Fitting a minibinder to a universal stress protein

The target is a UspA-like universal stress protein from Eubacteriales, possibly a single domain of it. The binding site spans several helices and their neighboring loops, and the binder is a helical miniprotein of 89 residues.

Target sequence: MKKYLLAVDGSANAQRAAQFLIDLVQCEKEVEIIIIHIVNAKKEIYNFSPFTDYKEIERMVINQGREIAENQAKLFENEQIQVKKVVAAGDPGYEIAEYARHENCDQIVIGTRGLSNLKGLVLGSVSHKVIHFAHCPVTLVK

Starting binder: HHHESEEEEEEEEEREDRIEFLEEKIASLEFHIKVAKHLLKKAKKRLKHAHHHEKAEIRAKIAYLKKKLRKKKKKLRHTKRELKEVRAQ

This is the structural model for those sequences.
């Protein structure tokens, strides 16, 4: 049983990473696929400071994260591939790598860039951190 | 020969990157507007039932949220216009 962890953030790059994994596992038997999305709730709370109702913003941000994971899961479900969805709050690069370690994932699949638009960079900050902390192979998808 | 093909490919890739950036910016702005609208609705409801000593603080929160919503909506309109222009190129 091969266990794949797909990290998503709702970007077009994440969608290409999802499609890559779909294509990769079409000929594989006994695979488990986990879609993970880590919500940076602290960043969104700061967008509304002062007068922040942090609990309500956190709830809305987590709910949006669930929608992101569900939308990505639909790509797999359309191909009759079952997936597990995980949404949690934290620092994305660290939490993705830690989840993969805790669950003994065989491979992490992630886009080279996320929602960041840093000109001149080949890798986004999340994917860079995942590579540094990962215990297993990391597949980067452009 | 290949030089010209490489320049055209680079220009199209930059255009596609710009489109993706703008689409993601629009999605972010739409979410921030959704949050602002929700918080504003909640604050207006709280004001309706607030004790006298609480009303000034709640009114300040409402004013802040209205200003933030107005700014986000303006930015959303400008970003959508930019996306339309880039797609038309």
């Amino acid at each position: 049983m091969k266990k794949y962890l797909l990290a998503v953030d709702g970007s077009a790059n994440a969608q290409r990473a999802a499609q890559f994994l779909i294509d990769l596992v079409q000929c594989e038997k006994e695979v488990e696929i986990i879609i993970i999305h880590i919500v940076n709730a602290k960043k969104e709370i700061y967008n509304f400071s002062p007068f922040t109702d942090y609990k309500e913003i956190e709830r809305m941000v987590i709910n949006q994260g669930r929608e992101i994971a569900e939308n990505q899961a639909k790509l797999f479900e359309n191909e009759q591939i079952q997936v597990k969805k995980v949404v949690a709050a934290g620092d994305p690069g660290y939490e993705i790598a830690e989840y993969a370690r805790h669950e003994n994932c065989d491979q992490i699949v992630i886009g080279t860039r996320g929602l960041s638009n840093l000109k001149g960079l080949v890798l986004g900050s999340v994917s860079h951190k995942v590579i540094h902390f990962a215990h297993c192979p990391v597949t980067l998808v452009k | 020969h290949h030089h010209e093909s490489e320049e055209e490919e680079e220009e199209e890739e930059e255009r596609e990157d710009r489109i993706e950036f703008l689409e993601e910016k629009i999605a972010s702005l739409e979410f921030h507007i959704k949050v602002a609208k929700h918080l504003l609705k909640k604050a207006k409801k709280r004001l309706k039932h607030a004790h006298h000593h609480e009303k000034a603080e709640i009114r300040a929160k409402i004013a802040y949220l209205k200003k933030k919503l107005r700014k986000k909506k303006k930015k959303l309109r400008h970003t959508k216009r930019e996306l339309k222009e880039v797609r038309a190129q």

The binder's first helix runs from target A12 and R16, past the hydrophobic M60 and V61, to E56. Its second helix meets a target loop carrying F48, P50 and F51. All structures and binding changes here come from a computer model, and none is measured. Each mutant is built on the best design so far, the reference, and compared with it. Swaps always name binder residues.

We begin with E20M and L39N. Binder E20 touches target A12 and forms a salt bridge with R16, while binder L39 rests against target F48, E56 and I57. The pair produces much weaker predicted binding, with no reliable placement on the target. Losing a charge pair and putting a polar amide among hydrophobic neighbors could both contribute.

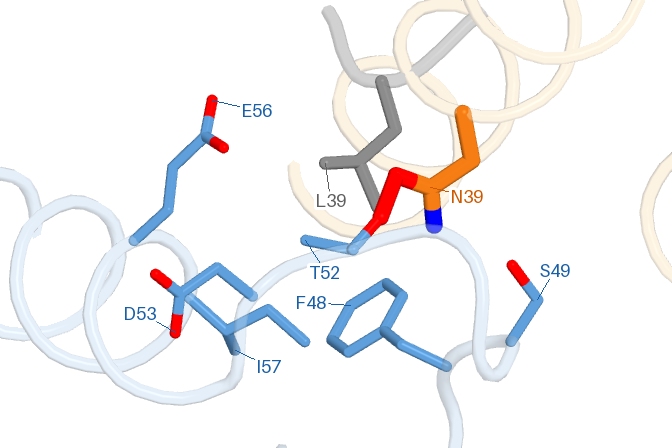
L39N near target F48, E56 and I57, with the old side chain gray, the new one orange and target residues blue. These views use one predicted model apiece and draw its polar contacts as dashes; the text goes by what most predictions agree on, which may be fewer bonds.

Next come E24M and K68E. Binder E24 lies against target S11 and L115, and binder K68 touches target F48 and hydrogen-bonds to the N47 backbone. According to the prediction, this mutant is worse at holding the target. Its position is uncertain, but glutamate cannot donate a hydrogen bond as lysine does, which may matter.

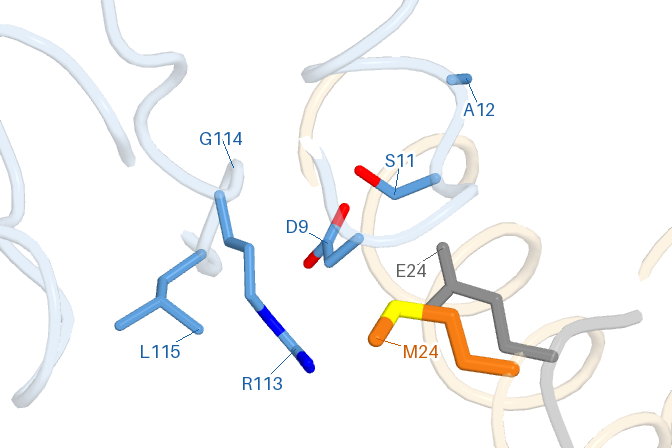
E24M near target S11, A12 and L115.

F21Y and K61E replace a phenylalanine with no steady target contact and a lysine lying against target F51. Introduced into the binder, they give an improved predicted affinity and become part of the reference. Binder Y21 grazes target S116 and N117, and binder E61 keeps the F51 contact. Elsewhere, binder Y64 settles against target S49 and binder H32 loses a hydrogen bond to target N47. These small shifts do not clearly explain the gain.

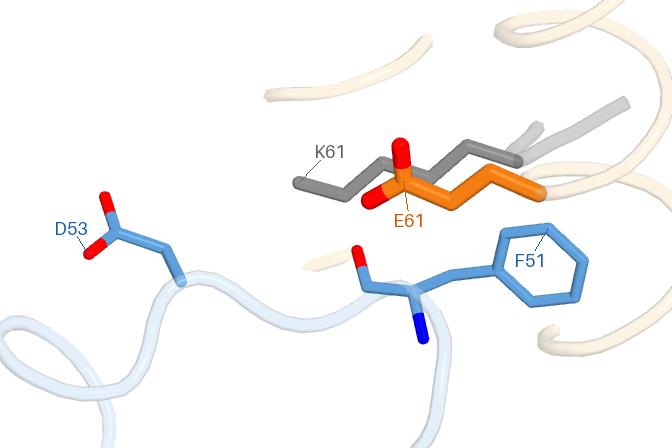
K61E near target F51 and D53.

F31S and Y64F alter aromatic contacts: binder F31 covers target M60, V61 and Q64, while binder Y64 lines the target loop from F48 to F51 and bonds to the S49 backbone. For this variant, the computed strength of binding shrinks sharply, and the model cannot dock it convincingly. Shrinking F31 is the likelier cause, since serine leaves a hydrophobic patch uncovered.

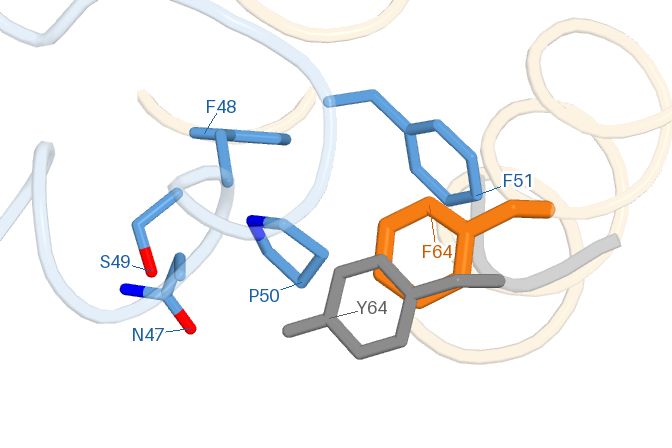
Y64F near target F48, S49, P50 and F51.

In H38Y with K73Q, binder H38 starts out hydrogen-bonded to target E56 and touching M60, while binder K73 has no steady partner. The prediction is a regression from the reference. Tyrosine keeps the histidine's contacts, but binder Y64 loses target F48, so any cost may be indirect.

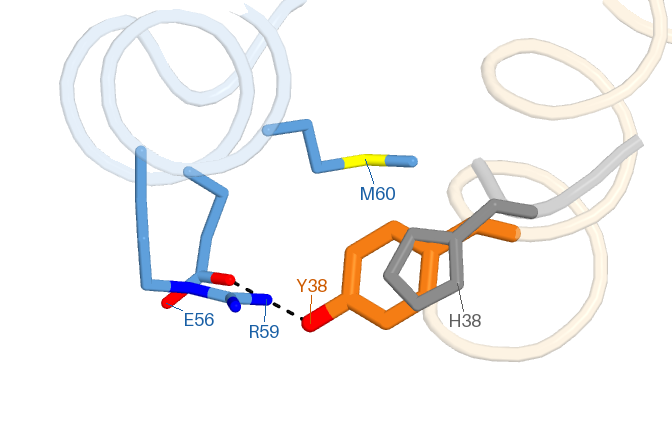
H38Y near target E56, R59 and M60.

Another mutant combines E14V, D17I, F31Y and A36S. Binder E14 brushes target K119, binder D17 bonds through its backbone to target S116, binder F31 covers the target's M60 patch, and binder A36 grazes target F48. The result is far weaker modelled binding, without a dependable complex. New hydroxyls beside hydrophobic surfaces may be unwelcome, though no swap can be singled out.

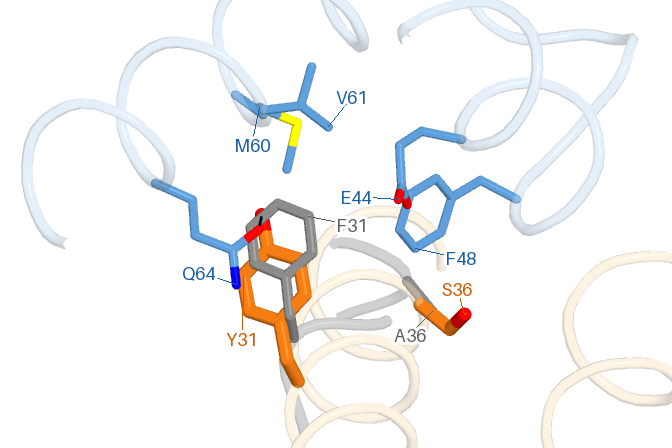
F31Y and A36S near target F48, M60, V61 and Q64.

L39F and L65T change a leucine nestled against target F48 and I57 and another that only skims F48. The model makes this binder much worse at holding the target and finds no trustworthy arrangement. The cause is unclear, and the result speaks only for this pair in this setting.

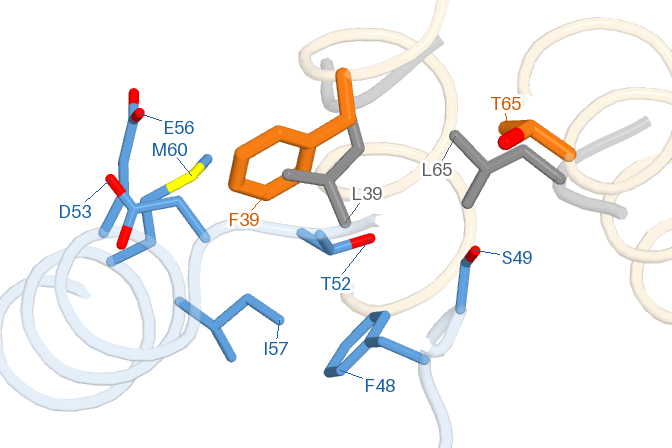
L39F and L65T near target F48, E56 and I57.

With A36L and K68Q, the old alanine grazes target F48, and the old lysine touches target N47 and F48 and bonds to the N47 backbone. Together the swaps compromise predicted affinity. Binder L36 and H32 now lean on target F48, but binder L39 and Y64 lose it, Y64 also loses its backbone bond, and Q68 has no steady contact. The new packing seems a poor trade for the old.

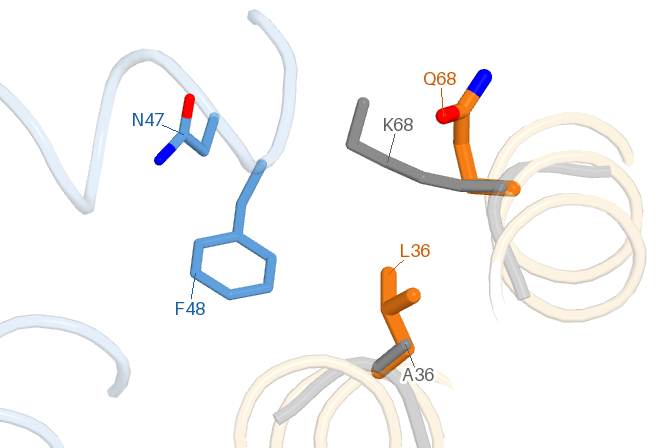
K68Q and A36L near target N47 and F48.

R18K and E24V replace an arginine hydrogen-bonded to target N117 and a glutamate that, in this reference, touches target S11 and pairs with R113. The computed strength of binding falls. Neither new residue holds a steady contact, and binder E20 slips off target A12, suggesting that polar links help seat this end of the helix.

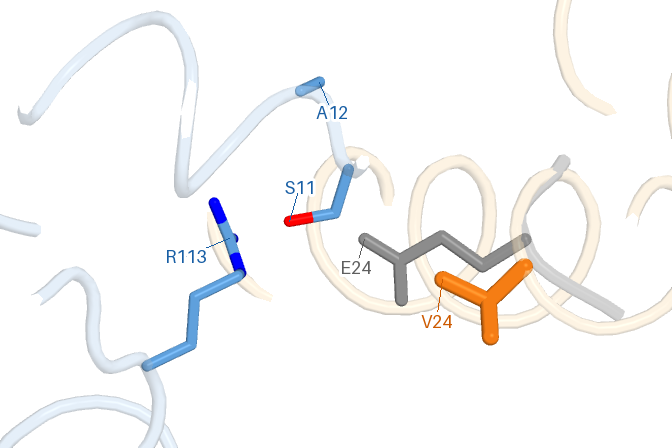
E24V near target S11, A12 and R113.

R18K returns with E24R, F31M and K68Q, at positions touching target N117, R113, M60 and N47, respectively. This is a large predicted step down from the reference, with no settled binding geometry. An arginine facing target R113 could be repelled, but the other swaps also disturb contacts.

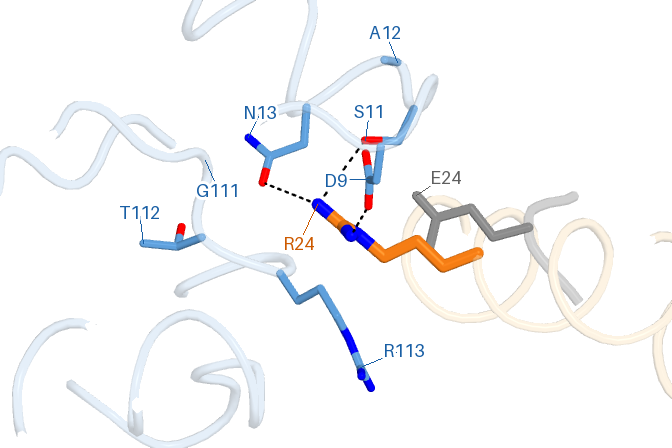
E24R near target S11, A12 and R113.

H38L and A60F change the histidine bonded to target E56 and an alanine tucked against target F51. They produce much weaker predicted binding, and the binder cannot be placed with confidence. A ring at binder position 60 may crowd F51, although the swaps are not separated.

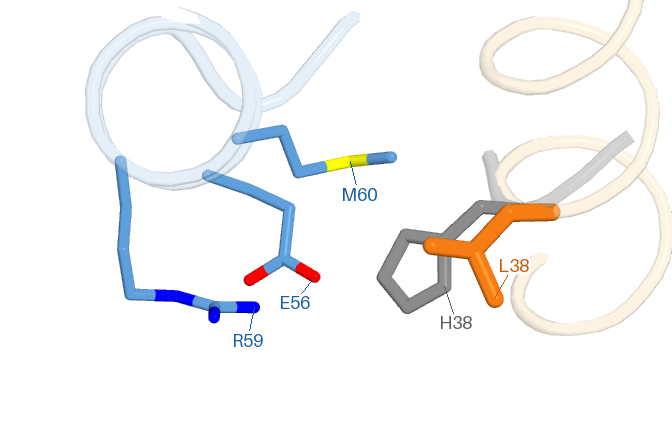
H38L near target E56, R59 and M60.

Now take K34W, K42R, A60Q and K68S. Binder K34 skims target M60, binder K42 pairs with target E56, binder A60 touches target F51, and binder K68 holds target N47 and F48. According to the prediction, the binder's hold worsens. The tryptophan spreads over target M60, V61 and Q64, and the arginine and glutamine keep their partners, but the serine loses contact. The binder also shifts, gaining a salt bridge from its E23 to target R113 while its E20 loses target A12 and R16. Added bulk may be displacing established contacts.

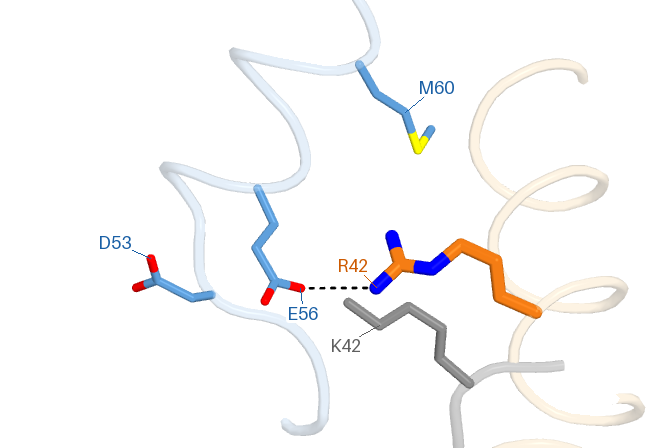
K42R near target D53, E56 and M60.

Among K25Q, H52G, Y64A and K71E, only the tyrosine starts with steady contacts, along the target's F48 to F51 loop. Introduced together, the swaps improve predicted affinity and are carried forward. Binder A64 merely grazes target F51, and the others remain without steady partners. The contacts do not explain the gain, but the tyrosine is evidently dispensable here.

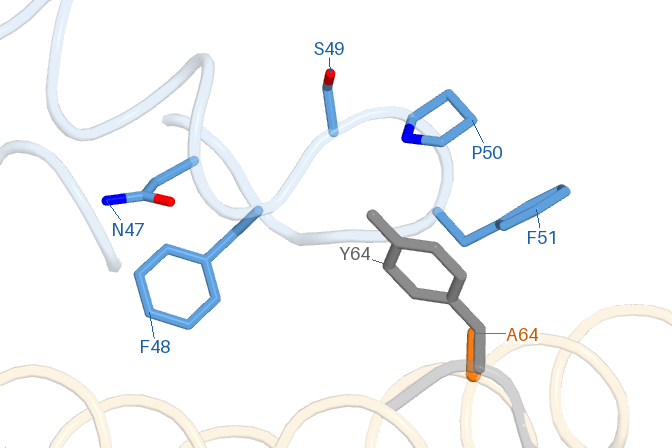
Y64A near target F48, S49, P50 and F51.

E24D, A36N and L65T follow. Binder E24 now touches target S11 and bonds to the A12 backbone, binder A36 skims target F48, and binder L65 has no steady contact. The modelled strength of binding grows, making this the reference. Binder D24 fits against target S11 and L115, binder T65 brushes target S49, and binder N36 touches target F48 while bonding to the N47 backbone. That bond may help offset binder H38 letting go of target E56 and M60.

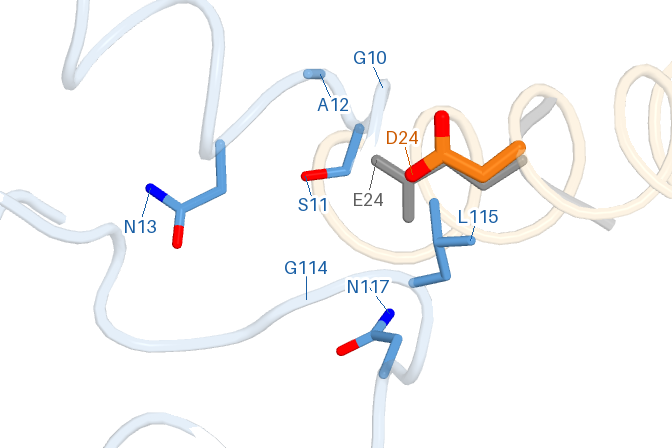
E24D near target S11, A12 and L115.

L39F is then paired with E57Y. Binder L39 currently touches target T52, E56 and M60, and binder E57 has no steady partner. The prediction is an improvement on the reference, and both swaps stay. Binder F39 adds target F48 and I57 to the leucine's contacts, while binder Y57 lies on target F51 and bonds to its backbone. Broader aromatic packing probably helps. L39F and L65T, predicted to be so costly earlier, now coexist, so their surroundings appear to matter.

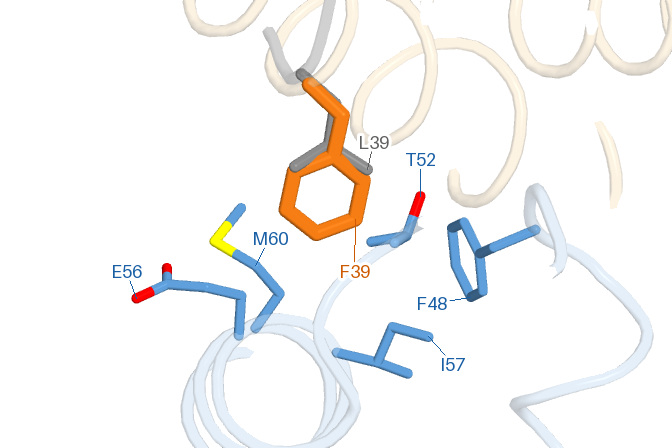
L39F near target F48, T52, E56, I57 and M60.

S28P and V35A replace a serine with no steady contact and a valine resting on target F48 and M60. They produce tighter predicted binding and are kept. Binder A35 retains both contacts and binder P28 grazes target L115, while binder Q25 gains a bond to the target L115 backbone and binder F31 gains packing on target M60. A smaller side chain, or a proline bend, may let the helix sit closer.

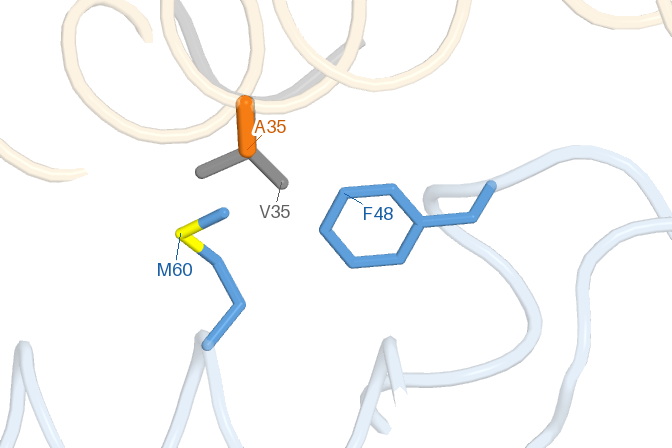
V35A near target F48 and M60.

That mutant is the best overall, predicted to bind far better than the start and with a confidently modelled interface. It carries F21Y, E24D, K25Q, S28P, V35A, A36N, L39F, H52G, E57Y, A60 unchanged, K61E, Y64A, L65T and K71E.

Final binder: HHHESEEEEEEEEEREDRIEYLEDQIAPLEFHIKANKHFLKKAKKRLKHAHGHEKAYIRAEIAATKKKLREKKKKLRHTKRELKEVRAQ

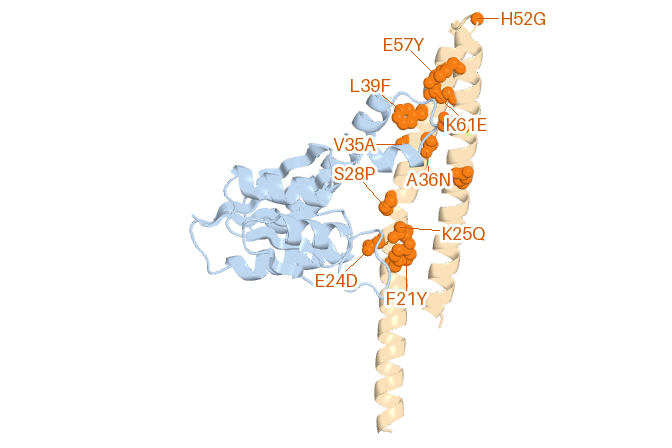
The final complex, with the target pale blue, the binder pale orange and side chains that differ from the start as orange spheres.

The predictions favor hydrophobic cover for target F48, F51, I57, M60 and V61, supplied by phenylalanines at binder positions 31 and 39 and tyrosine at 57, with small alanines at 35, 60 and 64. Polar contacts frame that surface: binder E20 and K42 pair with target R16 and E56, binder D24 and Q25 bond to the target backbone at A12 and L115, and binder H32, N36, K68 and K72 gather around target N47.

They disfavor mutants that replace binder F31 or K68, put a hydrophobic or positive residue at 24, make 39 polar, or enlarge 60. Every swap arrived with others, so these are leanings drawn from combinations, and a swap that scores poorly in one setting can deserve another try in a different one.